# Redesigning a minibinder for an XdhC Rossmann domain

The target is a bacterial XdhC Rossmann domain-containing protein.

Target sequence: MVLAGAVHVAQPLARMASYAGFTVSVVDPREAFNTEARFPGMDRLLSWPDAAMENLGLDHRTAVVILTHDPKLDDPALVAALSSPAFYIGALGSRMNQAKRLERMIEAGFDEATLARIHGPVGLDIGARTPEEIAAAIMAEVIRELRRDPS

Starting binder: MTIAERFERAKDSPERLAELAERLAERVRRGELSEDERDEIVGELEGLVSRDDPRLVAAAISLAAVLAEKGEQAYATLYWEARDVALILEAQ

In silico complex, binder last:
């Protein structure tokens, strides 16, 4: 699992995913966010999301979760994820943010079938309020997609 | 004047943004805004979080909190990100 954004919600999500048997990488170039203290024992990458995803090598067993609202971080991560066979692509944000993001990705040349791979707003809609509950909602959506029968 | 125009006029002044945010927060508490208007406010707040000015983010946090209290799950994720950005960038 690749987490793009070393934000508060990423902390419980990284722990849950690691406990569930995922290899977790936390990607954020902002040193103030992406610290050992906030992500103890995690693979932390202090690079831009597109560079980090290229180096990690996204495959069909990879989940990508985008955890910021910043197009400067989000858009390169989405471009890399959409150009890969990752089984899950989730993006944090309201329906309004998702609509604006999809408009930018269409302008970047992605078709609607490709963009339909993005789970946004990220996570199952369970009324989650706390960072831990939000992380649980995301984890459940990732697992559901991992276990989906492609027929 | 639309919500987007109000935010555009306030976007470069933490003081103006705080005044706008407080007025909008009060309207949300009173139930005076439609779902579409609340969604538009959330969209504007998401744009503010992407900026590297913690004073602008801090000015809007109380509005994000009020929206998260009654709103959709995505409003709660916005609140936690805004709080994280404001606290971490303020400490720098």
């Amino acid at each position: 699992m690749v987490l793009a954004g070393a934000v508060h919600v990423a902390q419980p999500l990284a722990r849950m995913a690691s406990y569930a048997g995922f290899t977790v990488s936390v990607v954020d170039p902002r040193e103030a966010f992406n610290t050992e203290a906030r992500f103890p024992g995690m693979d932390r990458l202090l690079s831009w999301p597109d560079a980090a995803m290229e180096n990690l090598g996204l495959d069909h067993r990879t989940a990508v979760v985008i955890l910021t609202h910043d197009p400067k971080l989000d858009d390169p991560a989405l471009v890399a994820a959409l150009s890969s066979p990752a089984f899950y692509i989730g993006a944090l944000g309201s329906r309004m943010n998702q609509a604006k993001r999809l408009e930018r990705m269409i302008e970047a040349g992605f078709d609607e079938a490709t963009l339909a791979r993005i789970h946004g707003p990220v996570g199952l809609d369970i009324g989650a309020r706390t960072p831990e509950e939000i992380a649980a909602a995301i984890m459940a959506e990732v697992i559901r997609e991992l276990r989906r029968d492609p027929s | 004047m639309t919500i987007a125009e109000r935010f555009e006029r306030a976007k470069d002044s933490p003081e103006r943004l705080a005044e706008l945010a407080e007025r909008l927060a009060e309207r949300v508490r009173r139930g005076e805004l439609s779902e579409d208007e609340r969604d538009e406010i959330v969209g504007e707040l998401e744009g503010l979080v992407s900026r590297d000015d913690p004073r602008l983010v801090a000015a809007a946090i109380s509005l994000a909190a009020v929206l998260a209290e009654k709103g959709e799950q995505a409003y709660a994720t916005l609140y936690w990100e805004a709080r994280d950005v404001a606290l971490i960038l303020e400490a720098q």

Nothing here was measured at the bench: every structure and every outcome is a computed prediction.

1. The first design changes the binder's E to Q at position 46 and A to E at position 68. E46 hydrogen-bonds to the target's H69 and S94 and rests against N97, while A68's backbone hydrogen-bonds to target R129. Computed binding goes down. E68 adds a salt bridge to R129, but Q46 loses its hydrogen bonds and only leans on H69. That loss may outweigh the new charge pair, though either substitution could be responsible.

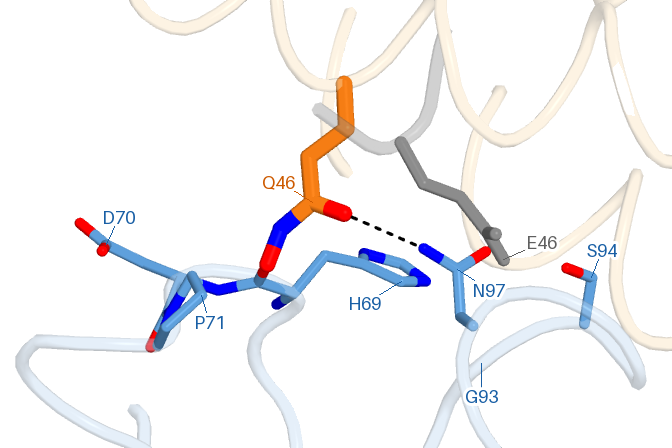
E to Q at position 46 near target H69, S94 and N97, with the old side chain gray, the new one orange and target residues blue. Each close-up shows one of several predicted models, with close polar atoms joined by dashes; the description keeps to bonds found in a majority of the models.

2. Back on the starting binder, E becomes K at position 81 and V becomes H at position 85. E81 touches target T68 and hydrogen-bonds to both the side chain and backbone of H69; V85 grazes target F33. This design comes out behind in the prediction. K81 keeps only the backbone bond, and H85 finds no lasting partner, so the pair seems to give up contacts for little return.

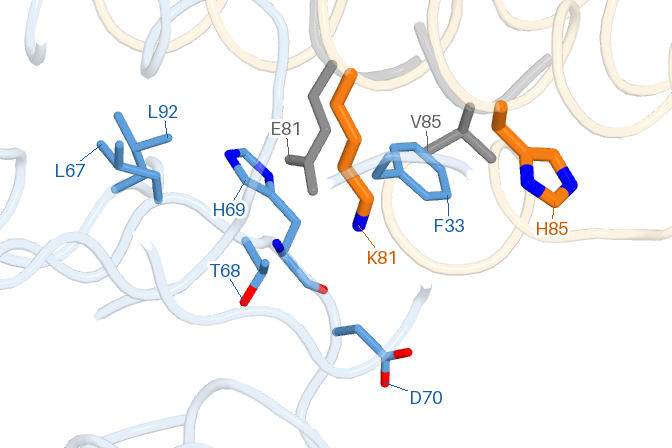
E to K at position 81 and V to H at position 85, with target F33, T68 and H69.

3. Next come A to R at position 68, T to I at position 77 and E to Q at position 81. On the target, A68 bonds to R129, T77 sits against L92 and I134, and E81 holds H69. The prediction puts this design ahead, and all three substitutions carry forward. R68 hydrogen-bonds to R129's backbone, I77 keeps the same neighbors, and Q81 shifts to L92. Removing a hydroxyl and a charge beside these greasy target residues plausibly helps, but no single substitution can take the credit.

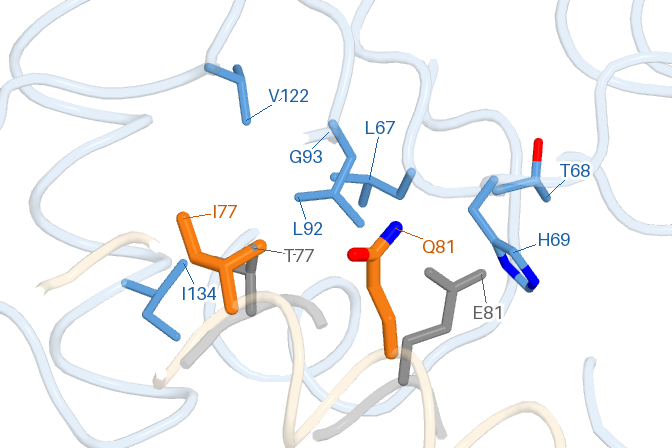
E to Q at position 81 and T to I at position 77, with target H69, L92 and I134.

4. The best design so far now takes A to V at position 76 and L to I at position 87. A76 lies against target R129, and L87 just brushes target H8 and F33. Computed binding drops sharply. V76 reaches target I134 as well, I87 has no steady contact, and the binder's Q73 loses its hydrogen bond to target A128. The branched valine may crowd the neighboring target loop.

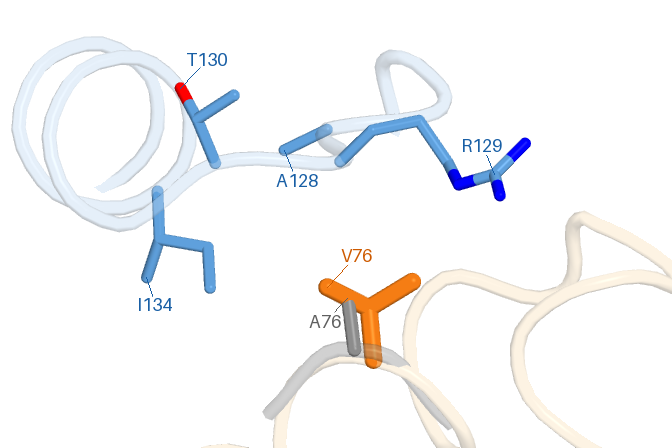
A to V at position 76, with target A128, R129 and I134.

5. This design has Q to L at position 73 and Q to E at position 81. Q73 hydrogen-bonds to the backbone of target L124, I126, G127 and A128, and Q81 touches target L92. It lands far behind in the prediction. E81 regains a hydrogen bond to target H69, but L73 merely rests on target I134. Glutamine's amide can both donate and accept hydrogen bonds, whereas leucine does neither, probably leaving the loop's backbone without a partner.

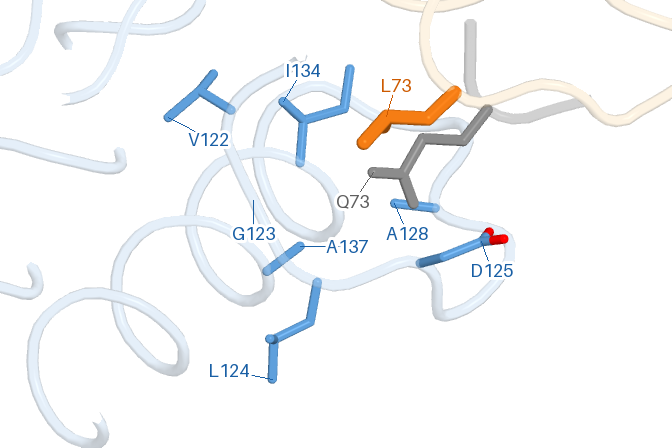
Q to L at position 73, with target L124, A128 and I134.

6. Three substitutions go in together: Q to M at position 73, Q to M at position 81 and V to F at position 85. The old residues meet the target's L124–A128 loop, L92 and H69, respectively. Computed binding goes down a long way. M73 lies against target V122, A128 and I134, M81 against H69, and F85 against F33. The binder shifts, and its E46 lets go of target S94. Greasy contacts apparently cannot make up for the missing hydrogen bonds.

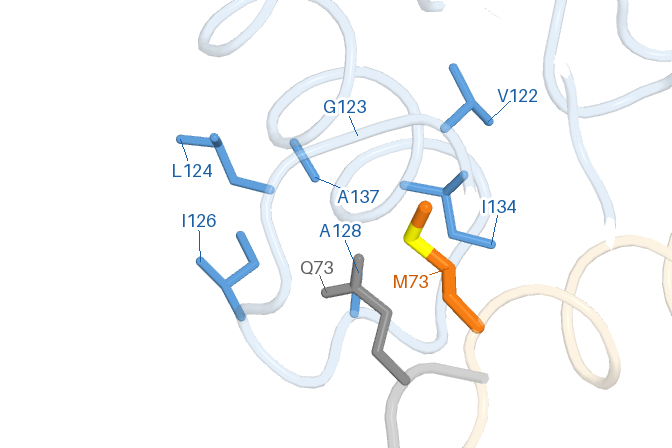
Q to M at position 73, with target V122, A128 and I134.

7. Now the substitutions are Q to Y at position 73 and I to V at position 77. Q73 bonds along the target loop, and I77 sits against target L92 and I134. The design comes out well behind in the prediction. V77 keeps both neighbors. Y73 touches target A128 and I134 and hydrogen-bonds to V122's backbone, but the original loop bonds are gone. Their loss is the common thread in all three replacements of Q73, making it the likely cause.

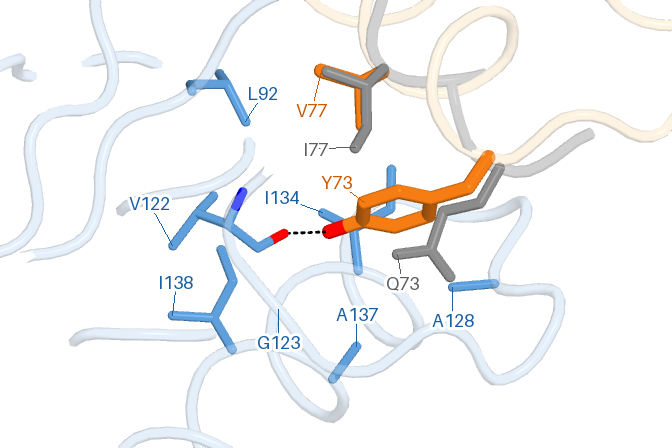
Q to Y at position 73 and I to V at position 77, with target L92, V122, A128 and I134.

8. The binder takes E to K at position 72 and I to Y at position 88. E72 has no lasting target contact at this stage, while I88 rests on target R30 and F33. Computed binding goes up, and both substitutions stay. K72 also makes no steady contact, and Y88 meets the same two residues. An aromatic ring could suit arginine and phenylalanine neighbors, or the charge reversal could act at a distance; the contacts do not settle it.

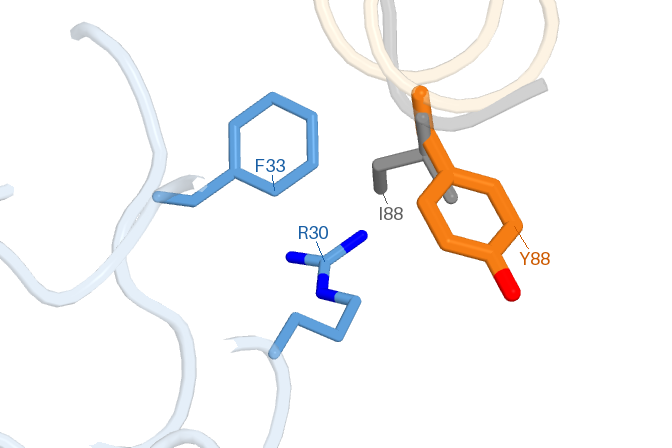
I to Y at position 88, with target R30 and F33.

9. From that design come E to H at position 44, L to V at position 78 and Y to I at position 88. Of the old residues, only Y88 steadily touches the target, at R30 and F33. Computed binding holds about level, so the best design so far stands. H44 reaches target M96, V78 stays clear, and I88 keeps tyrosine's partners. The ring at position 88 therefore looks optional, unless another substitution offsets its loss.

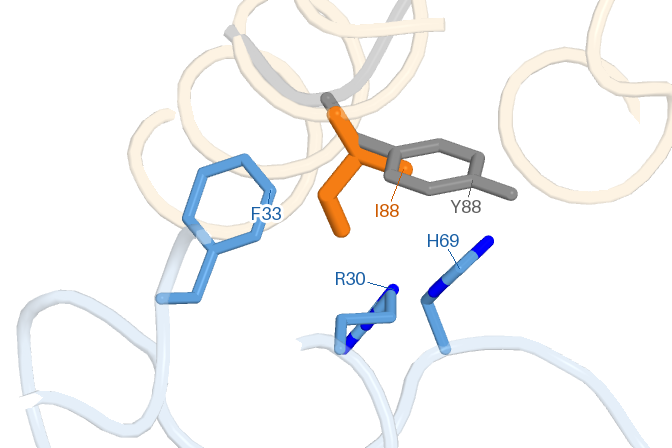
Y to I at position 88, with target R30 and F33.

10. Here R becomes A at position 68 and D becomes E at position 84. R68 only skims target R129. D84 sits against target V7 and H8, hydrogen-bonding to both the side chain and backbone of H8. This one falls behind in the prediction. A68 still skims R129, while E84 loses the bond to H8's side chain. The shorter aspartate may fit better here, though the missing arginine could matter too.

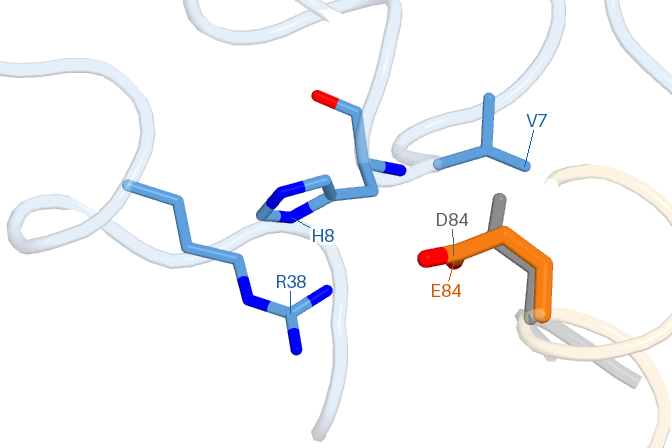
D to E at position 84, with target V7 and H8.

11. The next pair is E to H at position 44 and D to N at position 52. E44 has no steady partner; D52 hydrogen-bonds to target H69 and lies near the like-charged target D70. The prediction shows little change, and neither substitution is kept. H44 grazes target M96, and N52 keeps the hydrogen bond without the charge. Any repulsion from D70 appears to cost little.

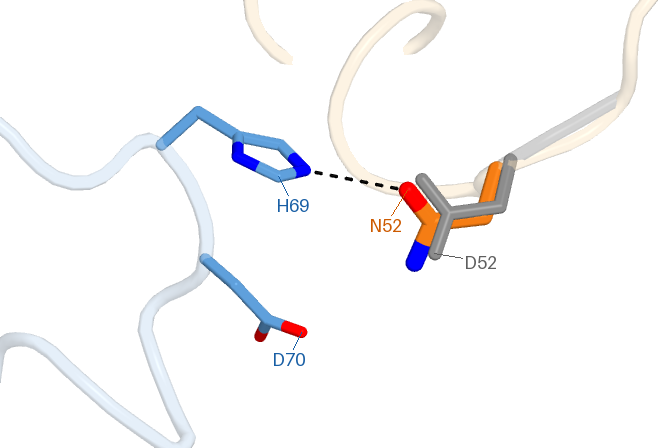
D to N at position 52, with target H69 and D70.

12. This design combines E to L at position 46 with D to E at position 84. E46 hydrogen-bonds to the side chain and backbone of target S94 and touches N97, while D84 holds target V7 and H8. Computed binding goes down steeply. E84 keeps both hydrogen bonds to H8 this time, but L46 retains only the N97 contact. Leucine's inability to bond with S94 is the likelier cause.

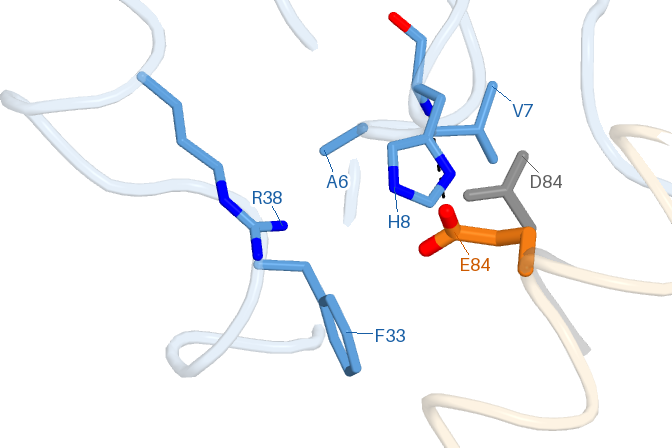
D to E at position 84, with target V7, H8 and F33.

13. The substitutions are R to E at position 68 and Y to L at position 88. R68 lightly touches target R129, and Y88 lies on target R30 and F33. In the prediction, the design comes out behind. L88 keeps those neighbors, and E68 forms a salt bridge and a backbone hydrogen bond with R129. The contacts do not explain the drop, but this is the second time that salt bridge has appeared without a predicted gain.

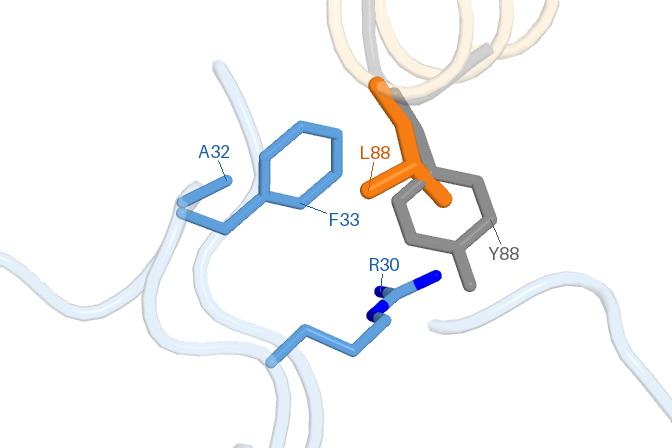
Y to L at position 88, with target R30 and F33.

14. Now A becomes S at position 76 and I becomes V at position 77. A76 rests on target R129, and I77 on target L92 and I134. This design comes out ahead in the prediction, and both substitutions carry forward. The new residues keep the same partners, while the binder's R68 regains its bond to R129's backbone and its A91 meets target F33. Small side chains here may let the helix settle more snugly, though the two effects cannot be separated.

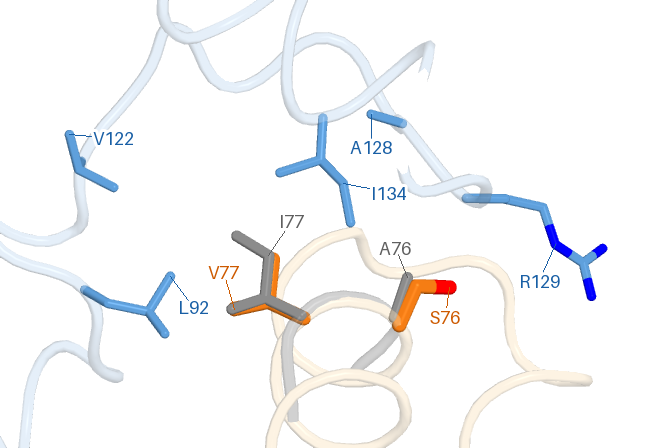
I to V at position 77 and A to S at position 76, with target L92, R129 and I134.

15. The best design so far receives E to Q at position 46 and G to Y at position 71. E46 bonds to target S94, and G71, in a binder loop, just brushes target G127. Computed binding falls a long way. The model cannot place the binder reliably, so there are no new contacts to read. Glutamine lost the S94 bonds earlier, and tyrosine may not tolerate a turn that suits glycine.

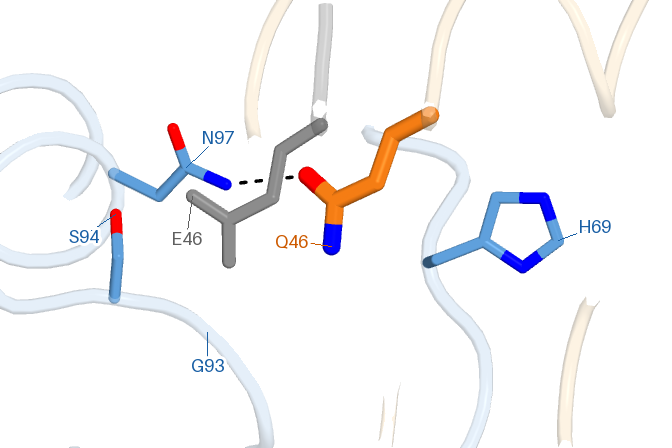
E to Q at position 46, with target H69, S94 and N97.

16. This design has E to P at position 40 and E to D at position 46. E40 makes glancing contact with target M96, and E46 holds target S94 and N97. The prediction leaves it far behind. P40 has no steady contact, and D46 bonds to S94's side chain but no longer to its backbone. Aspartate may be too short, and proline may also distort the helix that carries both positions.

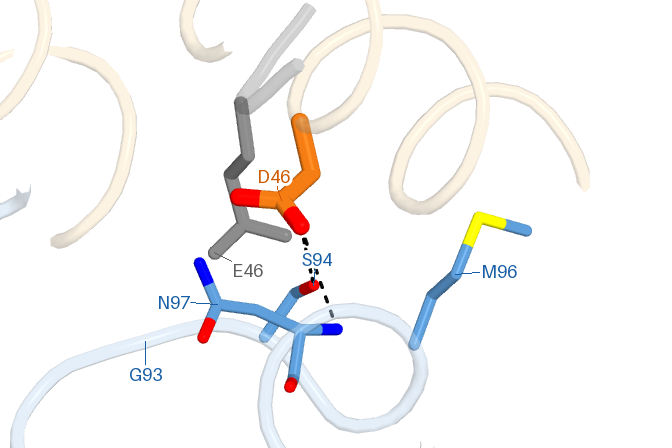
E to D at position 46, with target S94, M96 and N97.

Design 14 is the overall best, far ahead of the starting binder in the prediction and with a confidently modelled interface. It carries R68, K72, S76, V77, Q81 and Y88.

Final binder: MTIAERFERAKDSPERLAELAERLAERVRRGELSEDERDEIVGELEGLVSRDDPRLVAAAISLAAVLREKGKQAYSVLYWQARDVALYLEAQ

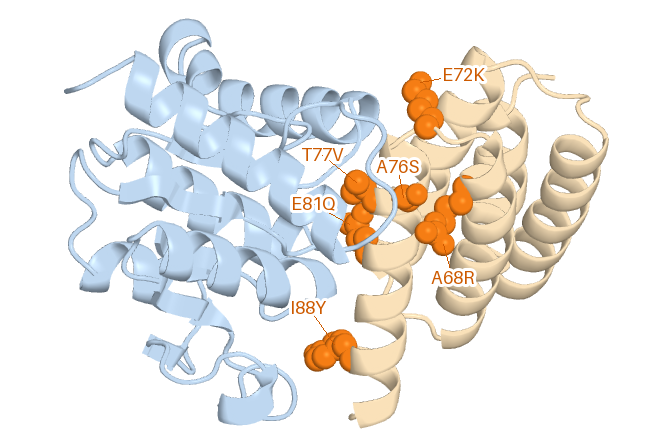
The final complex, with the target pale blue, the binder pale orange and side chains that differ from the start as orange spheres.

For this target, the predictions favor three polar anchors on the binder: Q73 for the backbone of the target's L124–A128 loop, E46 for target S94, and D84 for target H8. Every design that replaces one of them comes out behind, although always alongside other substitutions.

Around those anchors, the favored binder has a small residue at position 76, a compact hydrophobic one at 77 against target L92 and I134, and neutral glutamine at 81. Its W80, never varied, touches target H8 and P131 and bonds to R129's backbone, as R68 also does. Tyrosine or isoleucine at position 88 covers target R30 and F33.

The predictions argue against trading the anchors' hydrogen bonds for greasy contacts, changing the length of the two acidic anchors, adding branched bulk at position 76, or counting on a salt bridge from position 68 to target R129.